Client: The target is a bacterial phage gp6-like head-tail connector protein: MDELLKEFKARMKIYHSSEDDNLKMILAASKEEIQSLVGMFDLTEYPRGKELIFERGRYAYNDQLEYFYPNFQESILNISIDLMSAGEDNGN

The starting design is an 86-residue minibinder: RKITREEFSDAAYSAFDDVEIKYGIDEDTLDSIIENLVDKLFELFGDDDDDDEDEISEENYEKAKKMVKIARARLRRLLERQRALQ

The predicted pose of the binder on its target:
């Protein structure tokens, strides 16, 4: 989480620590939501999934979360399909 | 017998029709999603023969249908989240 927060702050150009607790909450909610939608994945192994986590976090931070889903619904579903196909051998 | 890409694509569009009607998803976005889904499933389950690359066996068609149902359920979940945030 701390490394994920560091990357997120760099992407957002946030150079102070006063919002770190809020940003961690946003990132945790984003990670849980994205993985519930597309399936579990390793953030270091699947950059497209990590990008979704960051983008949802950015939309949430800017109080624009209602626009994230229509803007990213195709990407989310495509990633979900990719993760399903990768897990075919594991689940049947 | 084998199922052609066109037959499967038609079935996939039909399976997603109730989602489009209920949630009013943008038609171009839904078309892109379904096209990518069909492409991926034929890449996974397609026949190795050059001339029959756009066909899948009936056995693999049943596997592909299960994945379409999962994708449909996930799209429904996404659209429900969108409505909840309005």
């Amino acid at each position: 989480m701390d490394e994920l927060l560091k990357e997120f702050k760099a992407r957002m150009k946030i150079y102070h620590s006063s919002e770190d607790d809020n940003l961690k909450m946003i990132l945790a909610a984003s990670k849980e939501e994205i993985q519930s939608l597309v399936g579990m994945f390793d953030l270091t192994e699947y950059p497209r999934g990590k990008e979704l986590i960051f983008e949802r976090g950015r939309y949430a931070y800017n109080d624009q979360l209602e626009y994230f889903y229509p803007n990213f619904q195709e990407s989310i579903l495509n990633i979900s399909i990719d993760l399903m196909s990768a897990g075919e051998d594991n689940g049947n | 017998r084998k199922i052609t890409r066109e037959e499967f694509s038609d079935a996939a569009y039909s399976a997603f029709d109730d989602v489009e009607i209920k949630y009013g998803i943008d038609e171009d976005t839904l078309d892109s999603i379904i096209e990518n889904l069909v492409d991926k499933l034929f890449e996974l389950f397609g026949d190795d023969d050059d001339d029959d690359e756009d066909e899948i066996s009936e056995e693999n068609y049943e596997k592909a249908k299960k994945m379409v149902k999962i994708a449909r359920a996930r799209l429904r979940r996404l659209l429900e989240r969108q409505r909840a945030l309005q």

Where do they meet?

Consultant: The binder's second helix lies along target Glu74, Leu77, Asn78, Ile81 and Asp82. Its third runs from target Met84 past Leu37 to Tyr69 and Leu65. All structures and outcomes here are computational predictions, with no experimental measurements behind them.

Client: Each round mutates the parent, the best binder so far. What does leucine 85 to arginine do?

Consultant: Computed binding goes down. This third-helix leucine rests against target Leu65, Glu66 and Tyr69, a largely nonpolar patch that may not suit a charge. The mutant has no reliable pose to inspect.

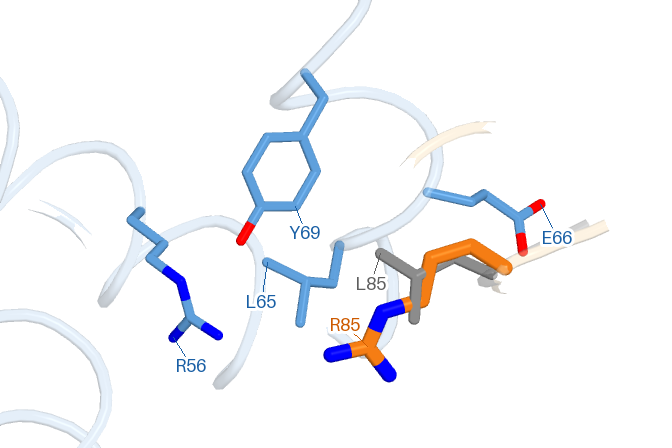
Leucine 85 to arginine, old side chain gray and new orange, with target Leu65, Glu66 and Tyr69 in blue. Here and below, any dashes link polar atoms that lie close in one sampled model; the text follows the consensus of the predictions, so the two can differ.

Client: And leucine 75 to lysine with leucine 79 to glutamine?

Consultant: The calculation disfavors the pair and cannot place the binder with confidence. On the parent's third helix, Leu75 meets target Leu77, while Leu79 only grazes target Gln73. Lost hydrophobic contact is plausible, but the mutations aren't separated.

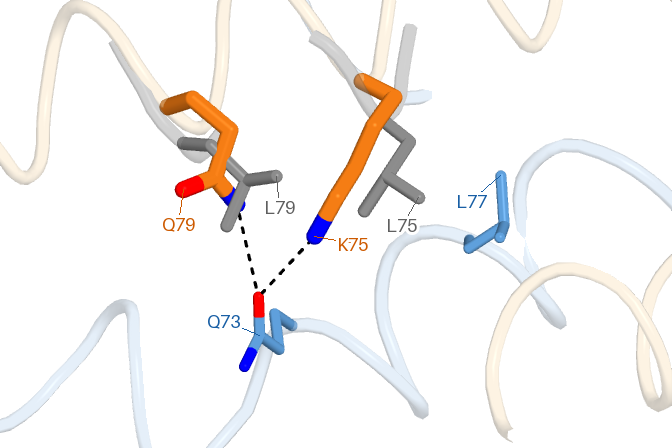
Leucine 75 to lysine and leucine 79 to glutamine, with target Gln73 and Leu77.

Client: What about asparagine 36 to lysine?

Consultant: The modelled interaction gets much stronger, and this becomes the parent. The second-helix asparagine hydrogen-bonds to target Asn78; lysine lies along target Asn78 and Ile81 and forms a salt bridge with Asp82. Its reach and charge apparently outweigh two losses: binder Ser32's hydrogen bond to target Glu74 and binder Lys40's bridge to that same Asp82.

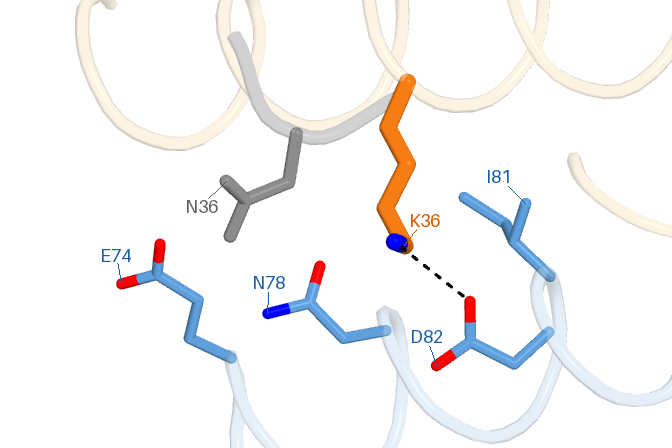
Asparagine 36 to lysine, with target Asn78, Ile81 and Asp82.

Client: Glutamine 82 to methionine?

Consultant: It is computed to be unfavorable, so the parent stays. Both side chains reach from the third helix to target Tyr69 and Pro70, and the contacts don't explain the difference.

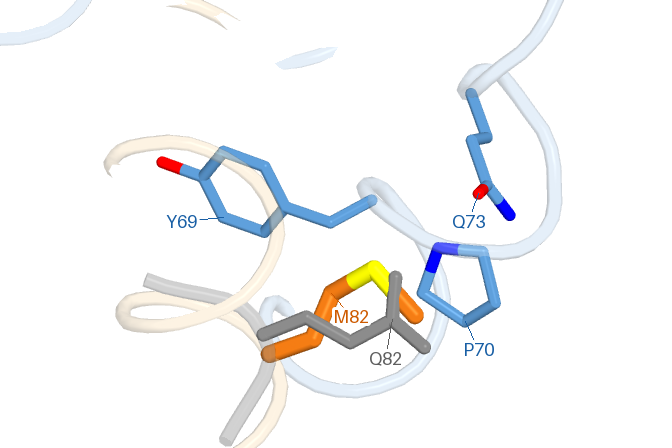
Glutamine 82 to methionine, with target Tyr69, Pro70 and Gln73.

Client: How about leucine 44 to phenylalanine, leucine 75 to asparagine and arginine 81 to histidine?

Consultant: Computed binding falls sharply, with no dependable pose. In the parent, these residues respectively touch target Ser85, touch target Leu77 and form a salt bridge with target Glu33. Any of the mutations could be responsible.

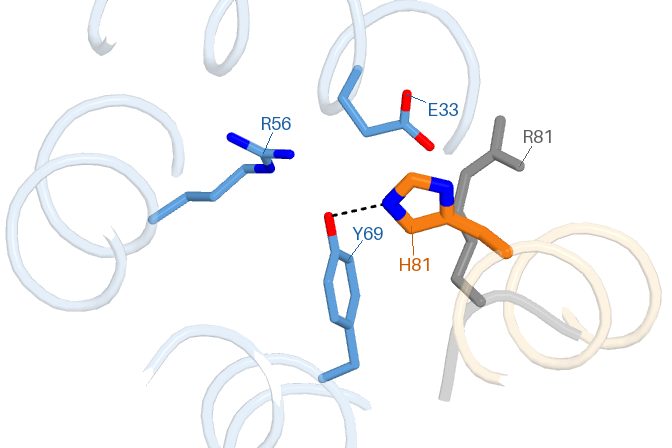
Arginine 81 to histidine, with target Glu33 and Tyr69.

Client: Isoleucine 25 to valine, methionine 67 to leucine and leucine 85 to histidine?

Consultant: That design is less likely to bind, by the model. Binder loop position 25 loses a faint contact with target Gln73, while positions 67 and 85 keep their partners. The more polar histidine may suit target Leu65 and Tyr69 less well, though its effect isn't isolated.

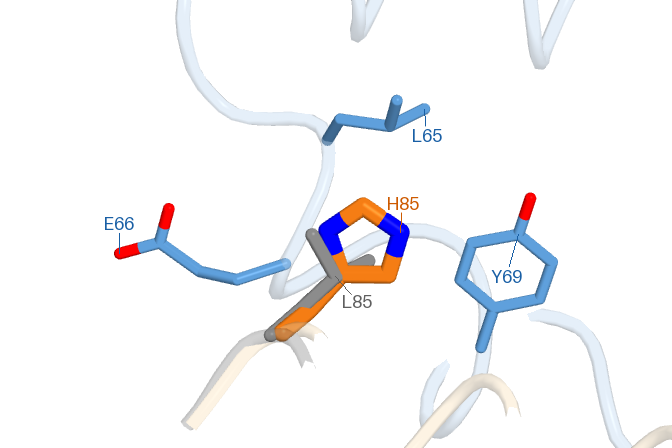
Leucine 85 to histidine, with target Leu65, Glu66 and Tyr69.

Client: What of lysine 40 to alanine, arginine 74 to isoleucine and arginine 81 to methionine?

Consultant: The calculation strongly disfavors them and finds no trustworthy pose. The parent's Lys40 hydrogen-bonds to target Asp82's backbone, its Arg74 to target Ser80 and Val38's backbone, and its Arg81 pairs with target Glu33. Nonpolar replacements cannot make those links, which may explain the drop.

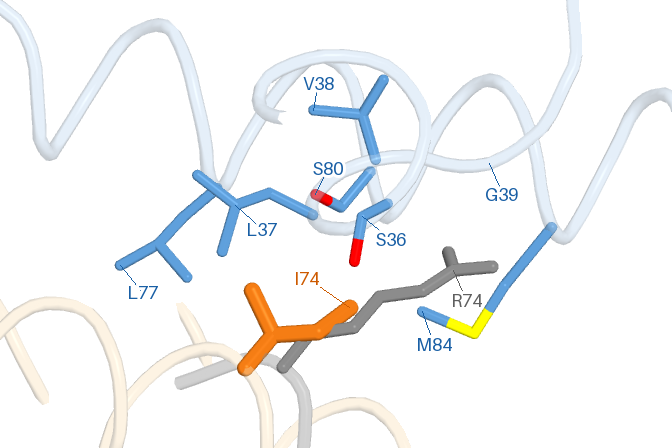
Arginine 74 to isoleucine, with target Leu37, Val38 and Ser80.

Client: Arginine 77 to lysine with leucine 78 to glutamine?

Consultant: The modelled interaction gets weaker. Midway along the third helix, binder Leu78 nestles among target Leu37, Tyr69, Gln73, Ile76 and Leu77; glutamine keeps only Gln73 and Ile76. Lysine still hydrogen-bonds to target Ser36 but loses arginine's bond to its backbone. Either loss could matter.

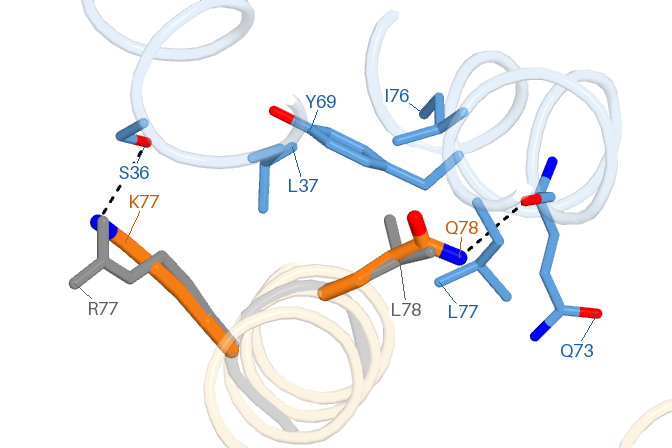
Leucine 78 to glutamine and arginine 77 to lysine, with target Ser36, Leu37, Tyr69 and Ile76.

Client: What happens with threonine 29 to leucine?

Consultant: Computed binding goes up, and the mutation is kept. The second-helix threonine hardly reaches target Gln73, whereas leucine lies against both Gln73 and Glu74, probably covering the carbon portions of those polar side chains.

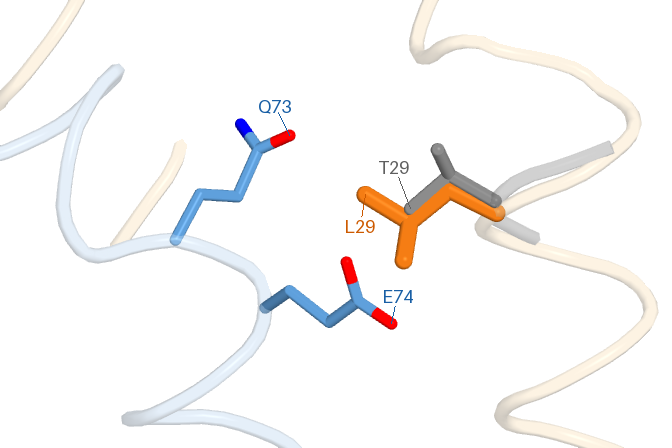
Threonine 29 to leucine, with target Gln73 and Glu74.

Client: And arginine 74 to leucine?

Consultant: The design is far less likely to bind, by the model. Leucine touches target Leu37, Ile76 and Leu77 but cannot hydrogen-bond to Val38 or Ser80. The binder shifts, and its Leu29 and Ile33 lose their contacts, although its Lys36 gains a bridge to target Glu74. Arginine's bonds seem to hold the helices in register.

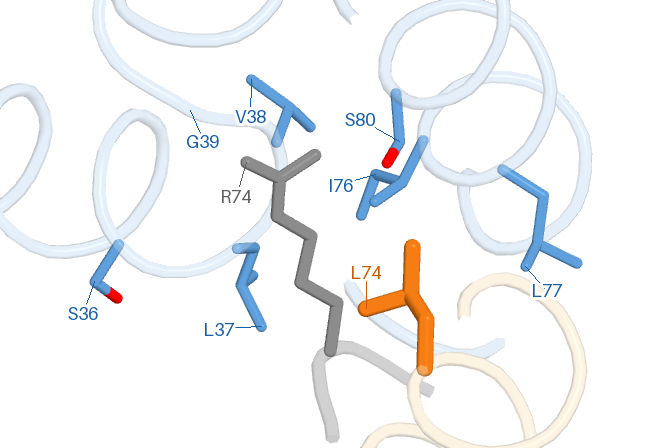
Arginine 74 to leucine, with target Leu37, Val38, Ile76, Leu77 and Ser80.

Client: Lysine 63 to proline, lysine 66 to arginine and arginine 81 to leucine?

Consultant: Computed binding is essentially unchanged, so the parent stays. Binder positions 63 and 66 make no lasting target contact. Leucine gives up the salt bridge to target Glu33, still touches it and Tyr69, and adds target Leu37, hinting that the bridge is dispensable.

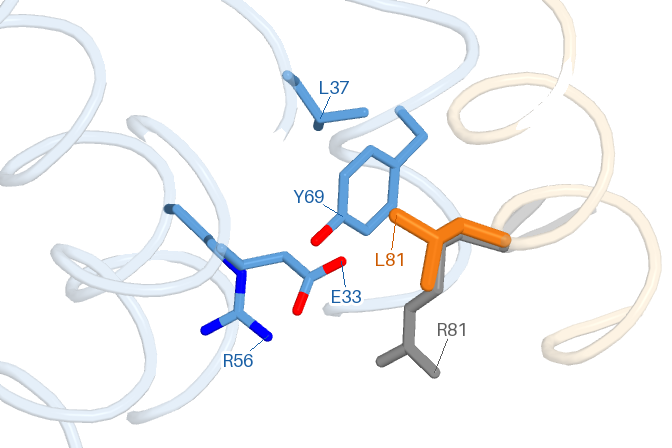
Arginine 81 to leucine, with target Glu33, Leu37 and Tyr69.

Client: How do isoleucine 33 to leucine, arginine 74 to glutamine and leucine 78 to isoleucine fare?

Consultant: They are computed to be very unfavorable. Binder position 33 still meets target Leu77. Glutamine keeps the bond to target Ser80 but loses Val38 and Leu37, and isoleucine loses target Tyr69 and Gln73. Shorter reach and altered branching may both contribute.

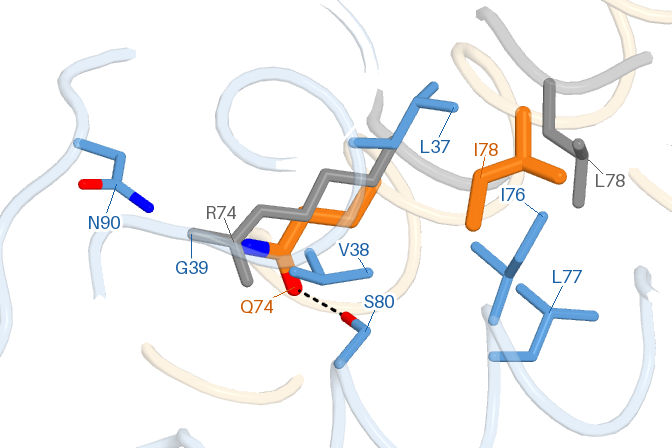
Leucine 78 to isoleucine and arginine 74 to glutamine, with target Leu37, Val38, Ile76 and Ser80.

Client: Leucine 75 to lysine on its own?

Consultant: The modelled interaction gets much weaker. Lysine still touches target Leu77 and even hydrogen-bonds to target Gln73. Presumably that cannot repay the cost of partly burying a charge beside a hydrophobic residue.

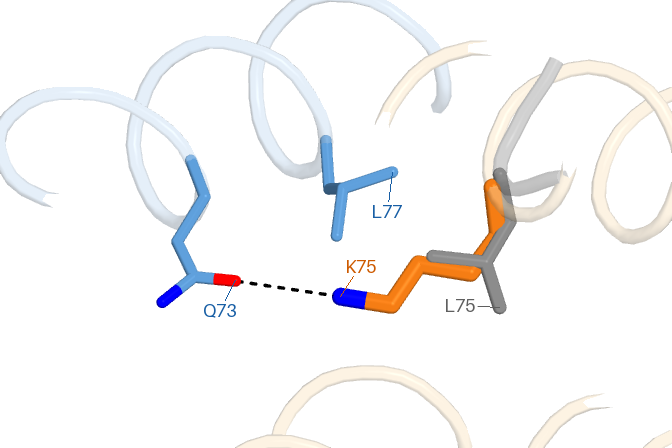
Leucine 75 to lysine, with target Gln73 and Leu77.

Client: Arginine 81 to isoleucine with glutamine 82 to methionine?

Consultant: The calculation favors the pair, and both carry forward. Isoleucine trades the salt bridge to target Glu33 for added contact with target Leu37. Methionine stays on target Tyr69 and Pro70, and touches Gln73 where glutamine hydrogen-bonds to it. Since methionine alone is disfavored in an earlier parent, the gain probably comes from isoleucine or from the two forming a nonpolar patch together.

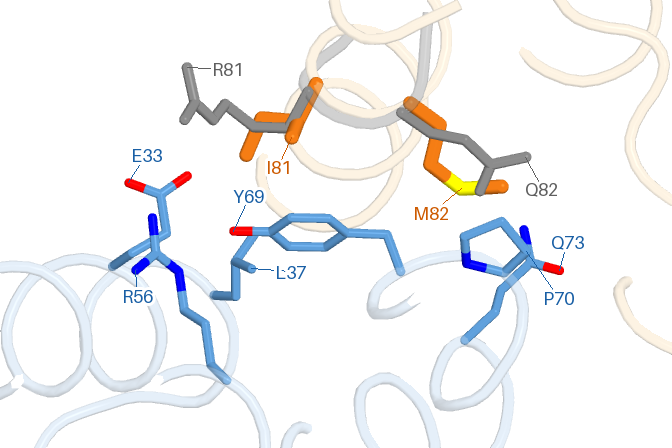
Glutamine 82 to methionine and arginine 81 to isoleucine, with target Glu33, Leu37, Tyr69 and Pro70.

Client: What about leucine 29 to glutamine with lysine 36 to leucine?

Consultant: Computed binding drops steeply. Glutamine only brushes target Gln73 and loses Glu74, while leucine keeps target Asn78 and Ile81 but cannot pair with Asp82. The contacts gained in two earlier rounds disappear together, so their shares are unclear.

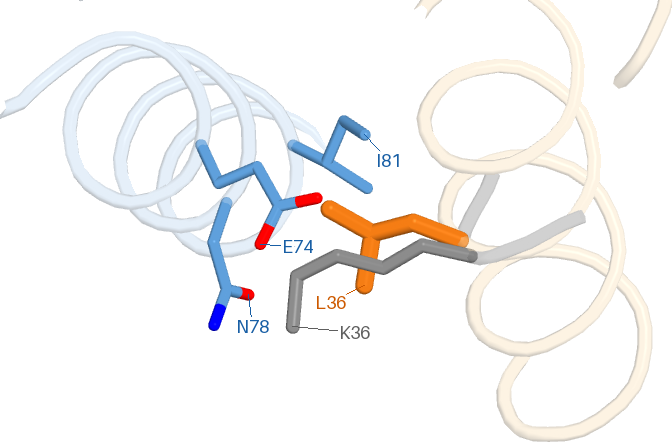
Lysine 36 to leucine, with the old binder laid onto the new pose beside target Glu74, Asn78 and Ile81.

Client: Lysine 40 to tyrosine, leucine 75 to lysine and leucine 85 to phenylalanine?

Consultant: This set is heavily disfavored by the calculation, and no convincing pose emerges. Binder Lys75 could suffice, given its effect alone. The aromatic rings might also fit poorly where the parent's Lys40 meets target Ile81 and Met84 and its Leu85 meets target Tyr69.

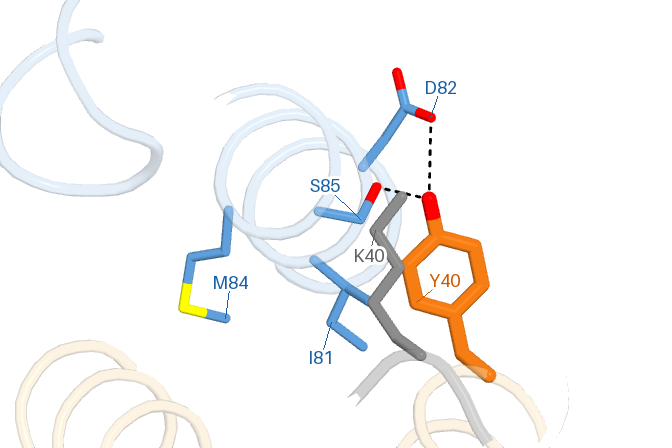
Lysine 40 to tyrosine, with target Ile81, Asp82, Met84 and Ser85.

Client: And isoleucine 33 to threonine, aspartate 48 to isoleucine and leucine 79 to phenylalanine?

Consultant: The design is more likely to bind, by the model, and all three are kept. Threonine still touches target Leu77, binder loop position 48 makes no stable contact, and phenylalanine only skims target Gln73, as leucine does. Binder Leu29 gains target Leu77, while binder Met82 loses target Gln73. These small changes don't clearly explain the gain.

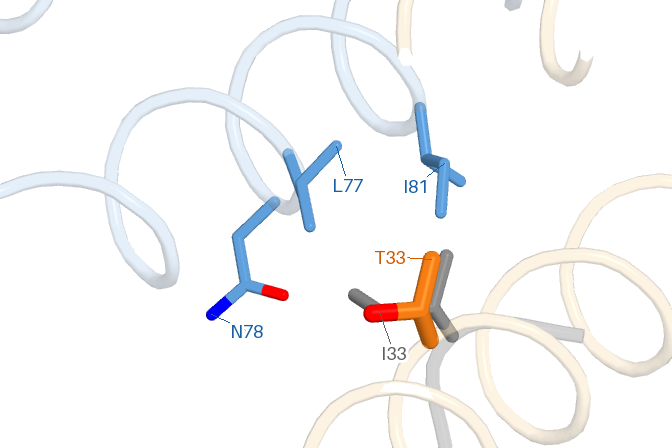
Isoleucine 33 to threonine, with target Leu77, Asn78 and Ile81.

Client: Which design is best overall?

Consultant: That one, with a confidently modelled interface and far stronger predicted binding than the start. It carries Leu29, Thr33, Lys36, Ile48, Phe79, Ile81 and Met82: RKITREEFSDAAYSAFDDVEIKYGIDEDLLDSTIEKLVDKLFELFGDIDDDDEDEISEENYEKAKKMVKIARARLRRLFEIMRALQ

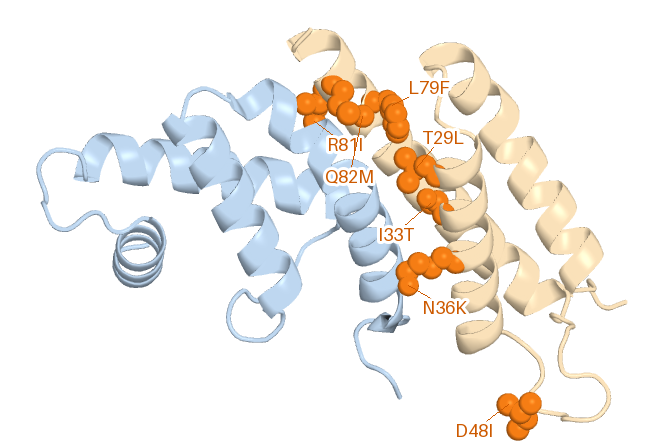
The final complex, target pale blue and binder pale orange, with side chains that differ from the start as orange spheres.

Client: So what does this target want from a binder?

Consultant: The predictions favor a hydrophobic face anchored by two long, positively charged side chains. Binder Arg74 hydrogen-bonds to target Ser80 and the Val38 backbone, and binder Lys36 pairs with target Asp82.

They also favor leucines at binder position 29, against target Gln73 and Glu74; at 75, against target Leu77; at 78, among target Leu37, Tyr69 and Ile76; and at 85, against target Leu65 and Tyr69. The evidence for position 78 comes only from combined mutations. Nonpolar Ile81 and Met82 on the binder are favored as a pair around target Tyr69.

They weigh against a positive charge at binder position 75 or 85, and against replacing binder Arg74 with a shorter or nonpolar side chain.